# Fitting a nanobody to a pilus biosynthesis Q family protein

This site posed a mixed chemical problem: exposed backbone groups needed hydrogen-bond partners, while nonpolar side chains lay close to charged ones. It belongs to a toxin co-regulated pilus biosynthesis Q family protein from Xanthomonadaceae, and the sequence may be just one domain. All structures and binding effects here were inferred by computation, not observed experimentally.

Target sequence: MNRLSDVTHAIPLQQTHVYQSSPTDSTLKGLLTRWAKDGGMTLSYLHPNDYTLYVPVGDIRTTSIVEAAAELSRAYAGQGVVVSVEKSRIIVSVAGGSTDVEPLPAAGIAPMSPTPAR

Starting nanobody: EVQLVESGGRLVRTGGSLRLSCAASGFISSIDTMGWFRQAPGKEREVVAAIDVSDGDTWHADSVKGRFTISRDNAKNTVYLQMNSLKPEDTAVYYCAAGVYDSSTDYFHNYWGQGTQVTVSS

The two are predicted to dock like this:
């Protein structure tokens, strides 16, 4: 190109998060804590156990948290682990049950009282 | 360290109701998750219900959904299991558990109570 343009244009900024393991990750809960933080989500951990990471987890590399959750669920299916995404939460739960996700309170409204009614 | 104390287990008739309580004490600010497990004679311990402390999300096993409800008193760090429409197969020792994530070791630690016996007679 022999000349620069006389005008400039805004280029939309795009931030892409890649969900993959890192050398600093050691367990499933630790990995998902980091993924939630990186993706601006929260983690709801409703499984009784944590698990070490192993080879199939190292193969996960995607920009989709839903796909990453499905790949983790496949990797830990033998352990009864289900990883899903709902309402900006990553949810880890147990196969053979169901999850009730509580809505977050609006700003200025107190959190639910000591007994969750919903 | 976290200490958990269960109470409320007793003998009830089929169709009856019972409420279990679990009071947490000690280093409770680090608790992420609380839940109830049960172990029937000759069977493996199984998770019955869980609650995430921070957001109130709950999980219930299919075998108890609609009959059991986990709840938490945030002010008292106490978790409850309301058990309705009890059946003989619900007979077990029920354990309270708390999950604590230790960021210094990157490990999730479970703490357990001593258990409370629930017996459902026909």
């Amino acid at each position: 190109m022999n000349r620069l343009s006389d005008v400039t244009h805004a280029i939309p900024l795009q931030q892409t998060h890649v969900y993959q393991s890192s050398p600093t990750d050691s367990t499933l809960k630790g990995l998902l804590t980091r993924w939630a933080k990186d993706g601006g989500m929260t983690l709801s951990y409703l499984h009784p156990n944590d698990y070490t990471l192993y080879v199939p987890v190292g193969d996960i590399r995607t920009t989709s948290i839903v796909e990453a959750a499905a790949e983790l669920s496949r990797a830990y299916a033998g352990q009864g682990v289900v990883v899903s995404v709902e309402k900006s939460r990553i949810i880890v739960s147990v196969a053979g049950g169901s999850t009730d996700v509580e809505p977050l309170p609006a700003a200025g409204i107190a959190p639910m009282s000591p007994t969750p009614a919903r | 360290e976290v200490q958990l104390v269960e109470s409320g287990g007793r003998l009830v008739r089929t169709g009856g109701s019972l409420r279990l309580s679990c009071a947490a004490s000690g280093f409770i600010s680090s608790i992420d998750t609380m839940g109830w497990f049960r172990q029937a004679p000759g069977k493996e311990r199984e998770v019955v219900a869980a609650i995430d402390v921070s957001d109130g999300d709950t999980w219930h096993a299919d075998s108890v959904k609609g009959r059991f409800t986990i709840s938490r008193d945030n002010a008292k760090n106490t978790v409850y299991l309301q058990m309705n429409s009890l059946k003989p197969e619900d007979t077990a020792v029920y354990y309270c558990a708390a999950g604590v994530y230790d960021s210094s070791t990157d490990y999730f630690h479970n703490y357990w109570g001593q258990g409370t016996q629930v017996t459902v007679s026909s």

Numbering runs sequentially along each chain rather than following an antibody scheme. Every change was made in the nanobody, and each mutant was compared with the template, meaning the best design up to that point.

## F108Y

Phe108 in CDR3 rested against target Lys29 and Asp50. Changing it to tyrosine was predicted to impair binding, so phenylalanine stayed. No reliable pose emerged, but the added hydroxyl may have been costly to bury.

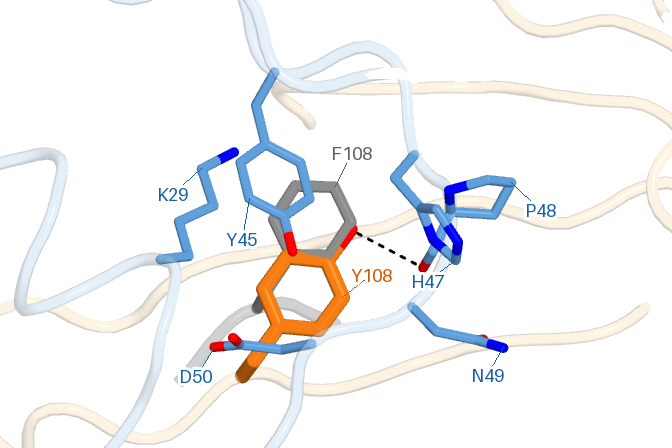
F108Y near target Lys29, Tyr45 and Asp50, with the old side chain gray, the new one orange and the target residues blue. Dashes in these pictures mark polar contacts in a single prediction; the text counts only contacts that most of the models share.

## D52T+T58M

In CDR2, Asp52 touched target Ser44 and hydrogen-bonded to the backbone of target Tyr45, while Thr58 paired backbone to backbone with target Asp100. The calculation strongly disfavored this mutant, and it was dropped. Its placement was uncertain, though a threonine at 52 might have missed the backbone that aspartate reached.

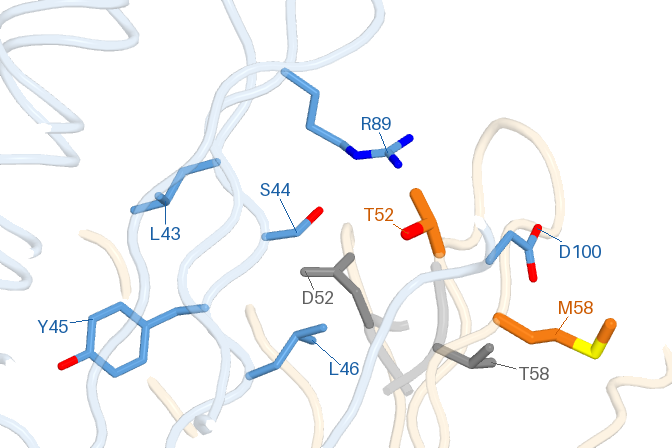
D52T+T58M with target Ser44, Tyr45 and Asp100.

## D52I+T58K

The same partners of target Tyr45 and Asp100 became isoleucine and lysine. This pair was predicted to impair binding, and the template stood. Again there was no trustworthy pose. Isoleucine's side chain cannot hydrogen-bond, a plausible cost, but the lysine could also have contributed.

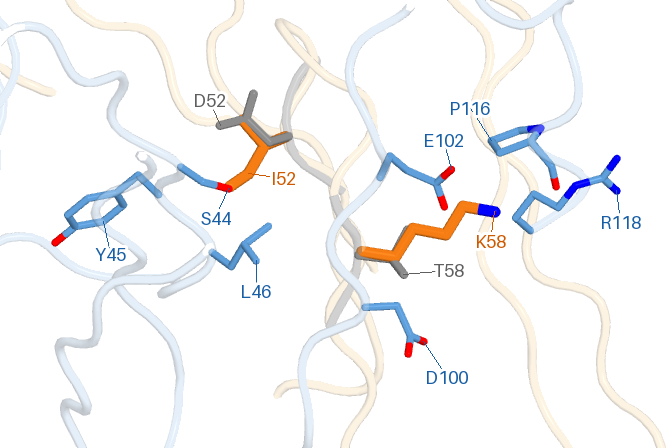
D52I+T58K laid onto the template's pose, near target Ser44, Tyr45 and Asp100.

## D55S+T58A

Asp55 in CDR2 formed a salt bridge with target Arg89, and Thr58 held the backbone of target Asp100. Shrinking both left predicted binding about the same, and neither change was kept. Ser55 only grazed target Ser44, Arg89 and Glu102, while Ala58 preserved the backbone bond. The salt bridge therefore seemed dispensable, unless the two changes offset each other.

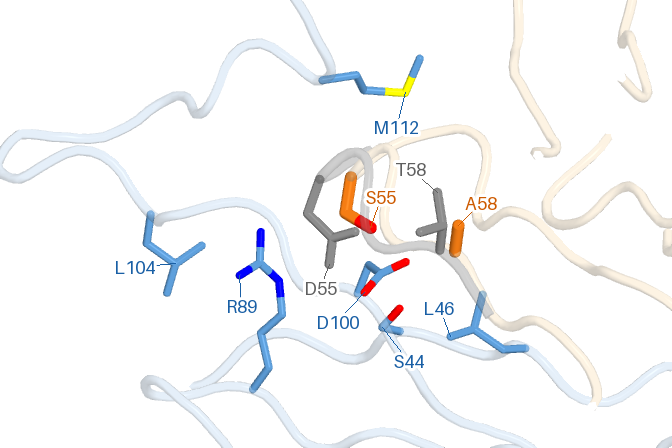
D55S+T58A beside target Ser44, Arg89 and Asp100.

## D52K+D106R

This mutant reversed the charges of Asp52, bonded to the backbone of target Tyr45, and of CDR3's Asp106, bonded to target Ser26. It was heavily disfavored by the calculation and set aside. The complex could not be modelled confidently. Either hydrogen bond may have been lost, or the new cations may have suited a site containing lysine and arginine poorly.

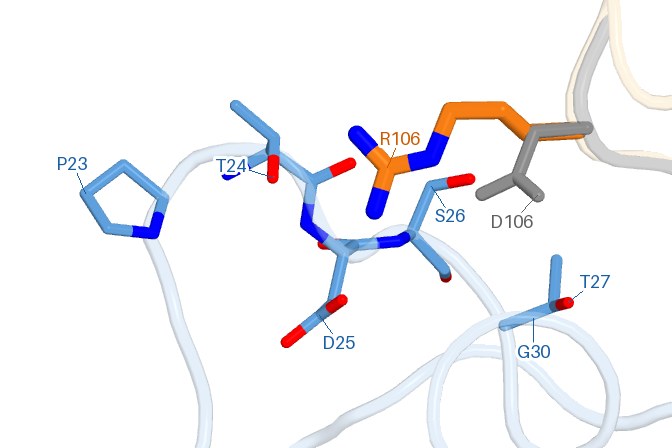
D106R superimposed on the template's pose, near target Asp25, Ser26 and Thr27.

## T58L+W59S

Next to Thr58 and its bond to target Asp100, the nanobody's Trp59 lay across target Leu46, Ser93, Val94, Gly97 and Ser98, also hydrogen-bonding to that valine's backbone. Replacing both was predicted to impair binding severely, so the template remained. No dependable pose was found. Losing the broad indole ring was the likeliest cause, although that change was never tested alone.

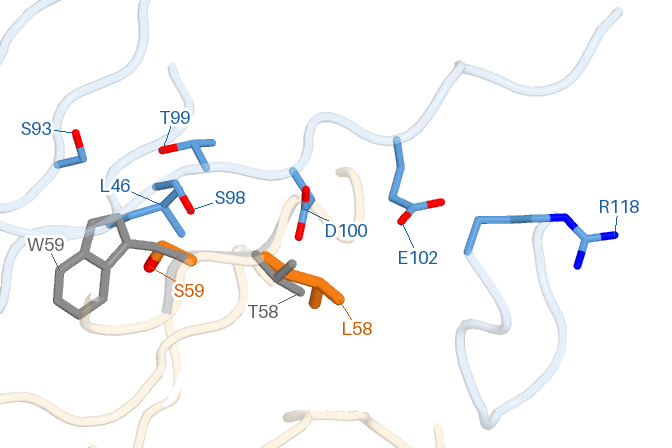
T58L+W59S overlaid on the template's pose, with target Leu46, Ser93, Ser98 and Asp100.

## Y107R

Tyr107 in CDR3 had no consistent contact with the target. Arginine here was strongly disfavored by the calculation, and the mutant was discarded. It had no convincing pose, and the contacts did not explain the loss.

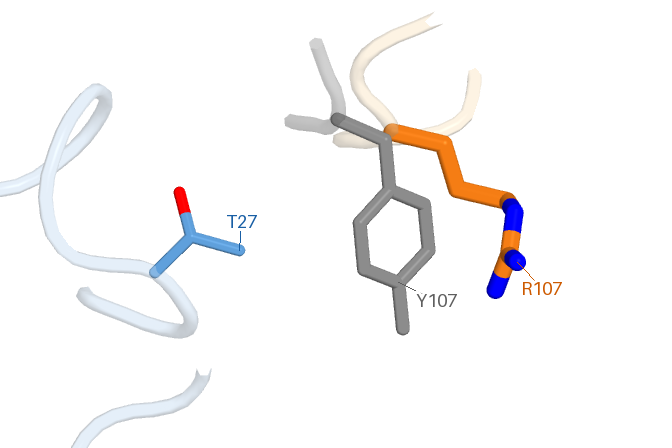
Y107R placed on the template's pose, near target Thr27.

## A50E+I51V

At the start of CDR2, Ala50 sat against target Leu46, which the nanobody's Ile51 only brushed. A large impairment of binding was predicted, and both original residues stayed. The pose was unresolved. Forcing a larger, charged glutamate against leucine was probably costly, though the valine's share remained unknown.

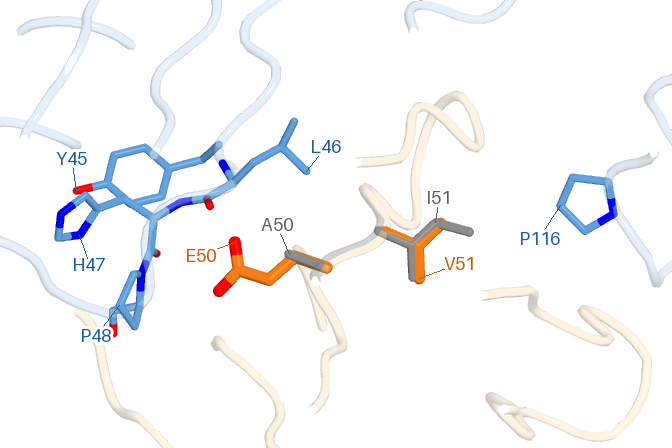
A50E+I51V mapped onto the template's pose, beside target Tyr45, Leu46 and Pro48.

## D55L

Asp55, the salt-bridge partner of target Arg89, became a similarly shaped but nonpolar leucine. The calculation favored this mutant, which became the template. Leu55 settled against target Thr42 and Ser44. Elsewhere, the nanobody's Phe108 gained contact with target Asn49, and its Asp52 lost contact with target Ser44. Covering the strand may have been worth more than an ion pair competing with water.

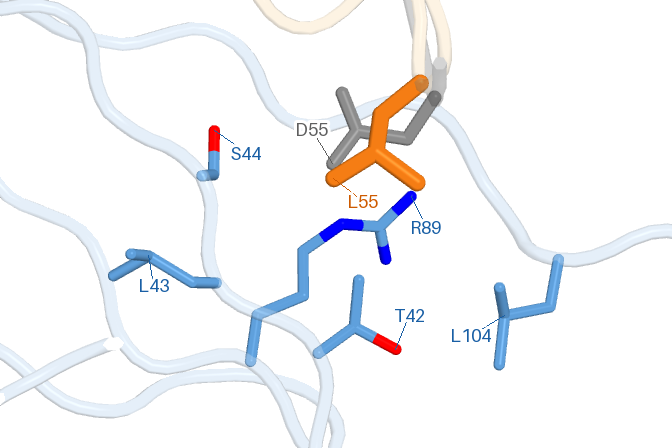
D55L with target Thr42, Ser44 and Arg89.

## H109K

His109 in CDR3 made no lasting target contact. With lysine, predicted binding was essentially unchanged, so histidine was retained. Lys109 found no steady partner either, which probably explained the indifference, although the nanobody's Phe108 lost contact with target Asn49.

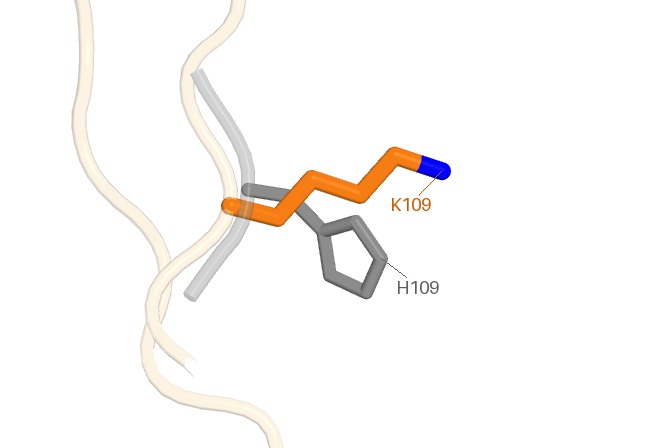
H109K, with no target residue close enough to draw.

## L55N

Leu55, lying against target Thr42 and Ser44, was exchanged for polar asparagine. The change was predicted to impair binding, and leucine stayed. Asn55 hydrogen-bonded to target Ser44, but that apparently did not repay the lost nonpolar packing.

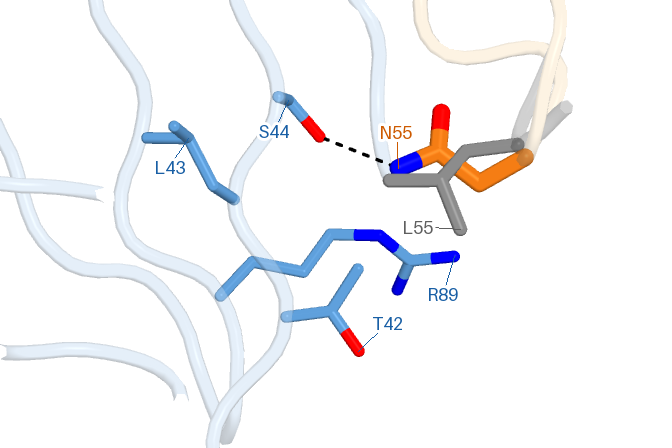
L55N next to target Thr42, Ser44 and Arg89.

## T33N

Thr33 in CDR1 hydrogen-bonded to the backbone of target Tyr45. Asparagine was predicted to improve binding and joined Leu55 in the template. Asn33 kept the bond, while packing against target Arg89 passed from the nanobody's Asp57 to its Leu55. The longer amide may have met the backbone at a better angle.

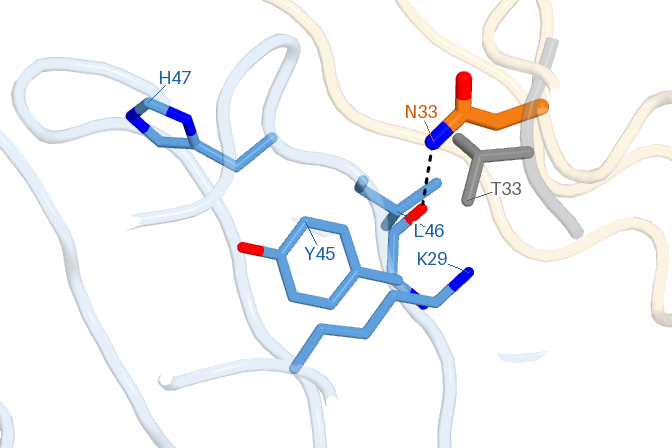
T33N alongside target Lys29, Tyr45 and His47.

## D57W

Asp57 in CDR2 made a salt bridge with target Arg89, touched target Val101, and hydrogen-bonded to target Ser44 and the backbone of target Glu102. The calculation strongly disfavored tryptophan, so aspartate remained. The ring contacted target Ser44, Arg89, Ile91 and Val101 but made none of those polar bonds, and the nanobody's Leu55 lost contact with target Ser44. Extra packing, even with new CDR3 contacts, seemed a poor substitute for the carboxylate's network.

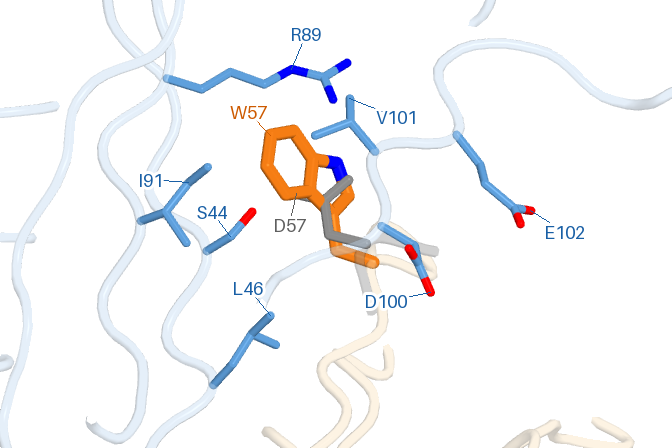
D57W among target Ser44, Arg89, Ile91 and Val101.

## Y101H+Y107R

Neither CDR3 tyrosine touched the target steadily in this template, although Tyr101 had originally met target Lys29 and Gly30. The pair was favored by the calculation and carried forward. His101 lightly touched target Lys29, and Arg107 skimmed target Thr27. The nanobody's Asn33 gained a bond to the backbone of target His47, and its Phe108 reached target Tyr45.

The benefit may thus have come indirectly, through a shift of the loop. Since Y107R alone had been strongly disfavored in the starting design, its effect probably depended on context, and neither change could be credited separately.

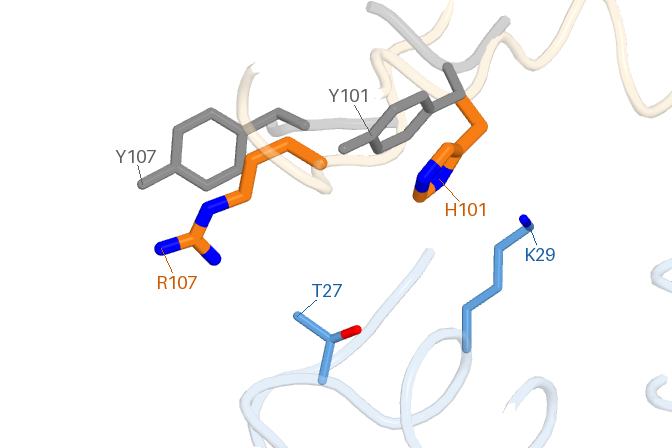
Y101H+Y107R near target Thr27 and Lys29.

## L55Q+F108E

Leu55 covered target Thr42, Ser44 and Arg89, while Phe108 lay against target Lys29, Tyr45, Asn49 and Asp50. Making both polar was predicted to impair binding greatly, and the template was kept.

Gln55 hydrogen-bonded to all three of leucine's partners and to the backbone of target Leu43. Glu108 formed a salt bridge with target Lys29 but no longer reached target Tyr45 or Asn49, and the nanobody's Asn33 lost its bond to target His47. Polar groups must shed water to bind, and the new bonds perhaps failed to cover that cost plus the lost packing.

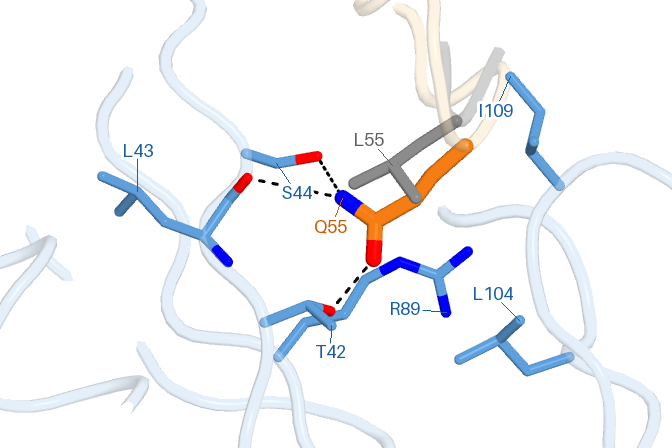
L55Q with target Thr42, Leu43, Ser44 and Arg89.

## T58N

Thr58, paired through its backbone with target Asp100, was changed on its own to asparagine. The calculation disfavored the mutant, leaving threonine in place. The backbone bond survived and the nanobody's Asp57 gained packing against target Ser44, but its Asn33 lost the bond to target His47. Asparagine's weaker preference for extended strands may have shifted the fit.

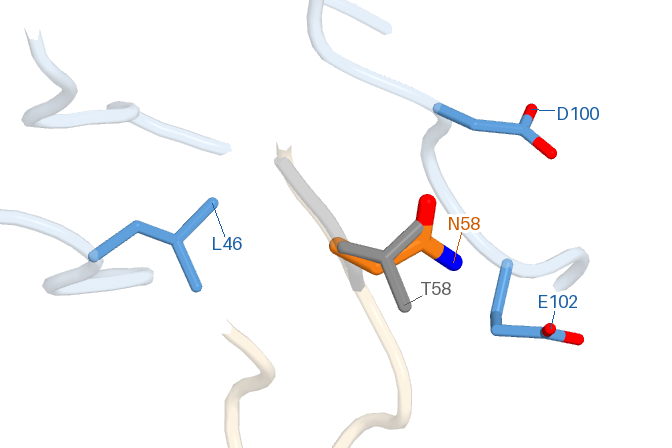
T58N near target Leu46, Asp100 and Glu102.

## T33N+D55L+Y101H+Y107R

The best design overall carried these four changes and was strongly favored by the calculation over the starting nanobody, with a confidently predicted interface.

Final sequence: EVQLVESGGRLVRTGGSLRLSCAASGFISSIDNMGWFRQAPGKEREVVAAIDVSLGDTWHADSVKGRFTISRDNAKNTVYLQMNSLKPEDTAVYYCAAGVHDSSTDRFHNYWGQGTQVTVSS

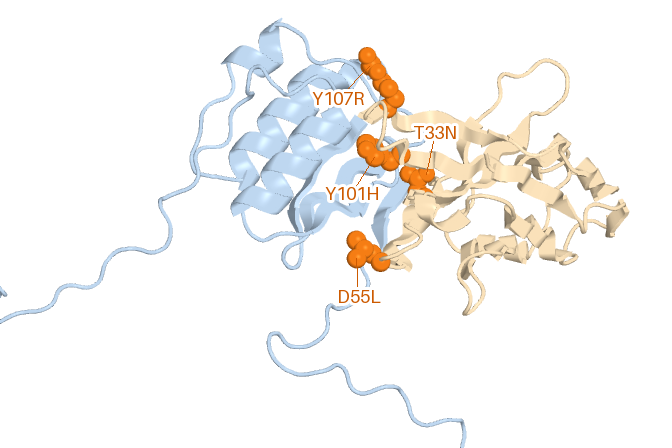
The whole final complex, with the target pale blue, the nanobody pale orange and the side chains of T33N+D55L+Y101H+Y107R as orange spheres.

For this target, the predictions favored small polar side chains facing exposed backbone: the nanobody's Asn33 and Asp52 at target Tyr45, with Asn33 also reaching target His47. They preferred aspartate at nanobody position 57, paired with target Arg89, but nonpolar leucine at nearby 55. The nanobody's Ala50 and Trp59 covered target Leu46, and its Phe108 supplied a plain aromatic ring by target Lys29 and Tyr45. Backbone bonds from nanobody positions 58, 60 and 62 held target residues 96 to 100, while the nanobody's His101 and Arg107 were favored only as a pair in a later template.

The calculations argued against tyrosine at nanobody position 108, tryptophan at 57, asparagine at 58, and trading nonpolar packing for extra hydrogen bonds. Less certainly, because the evidence came from double mutants, they also discouraged replacing Asp52, shrinking Trp59 or putting a charge at position 50.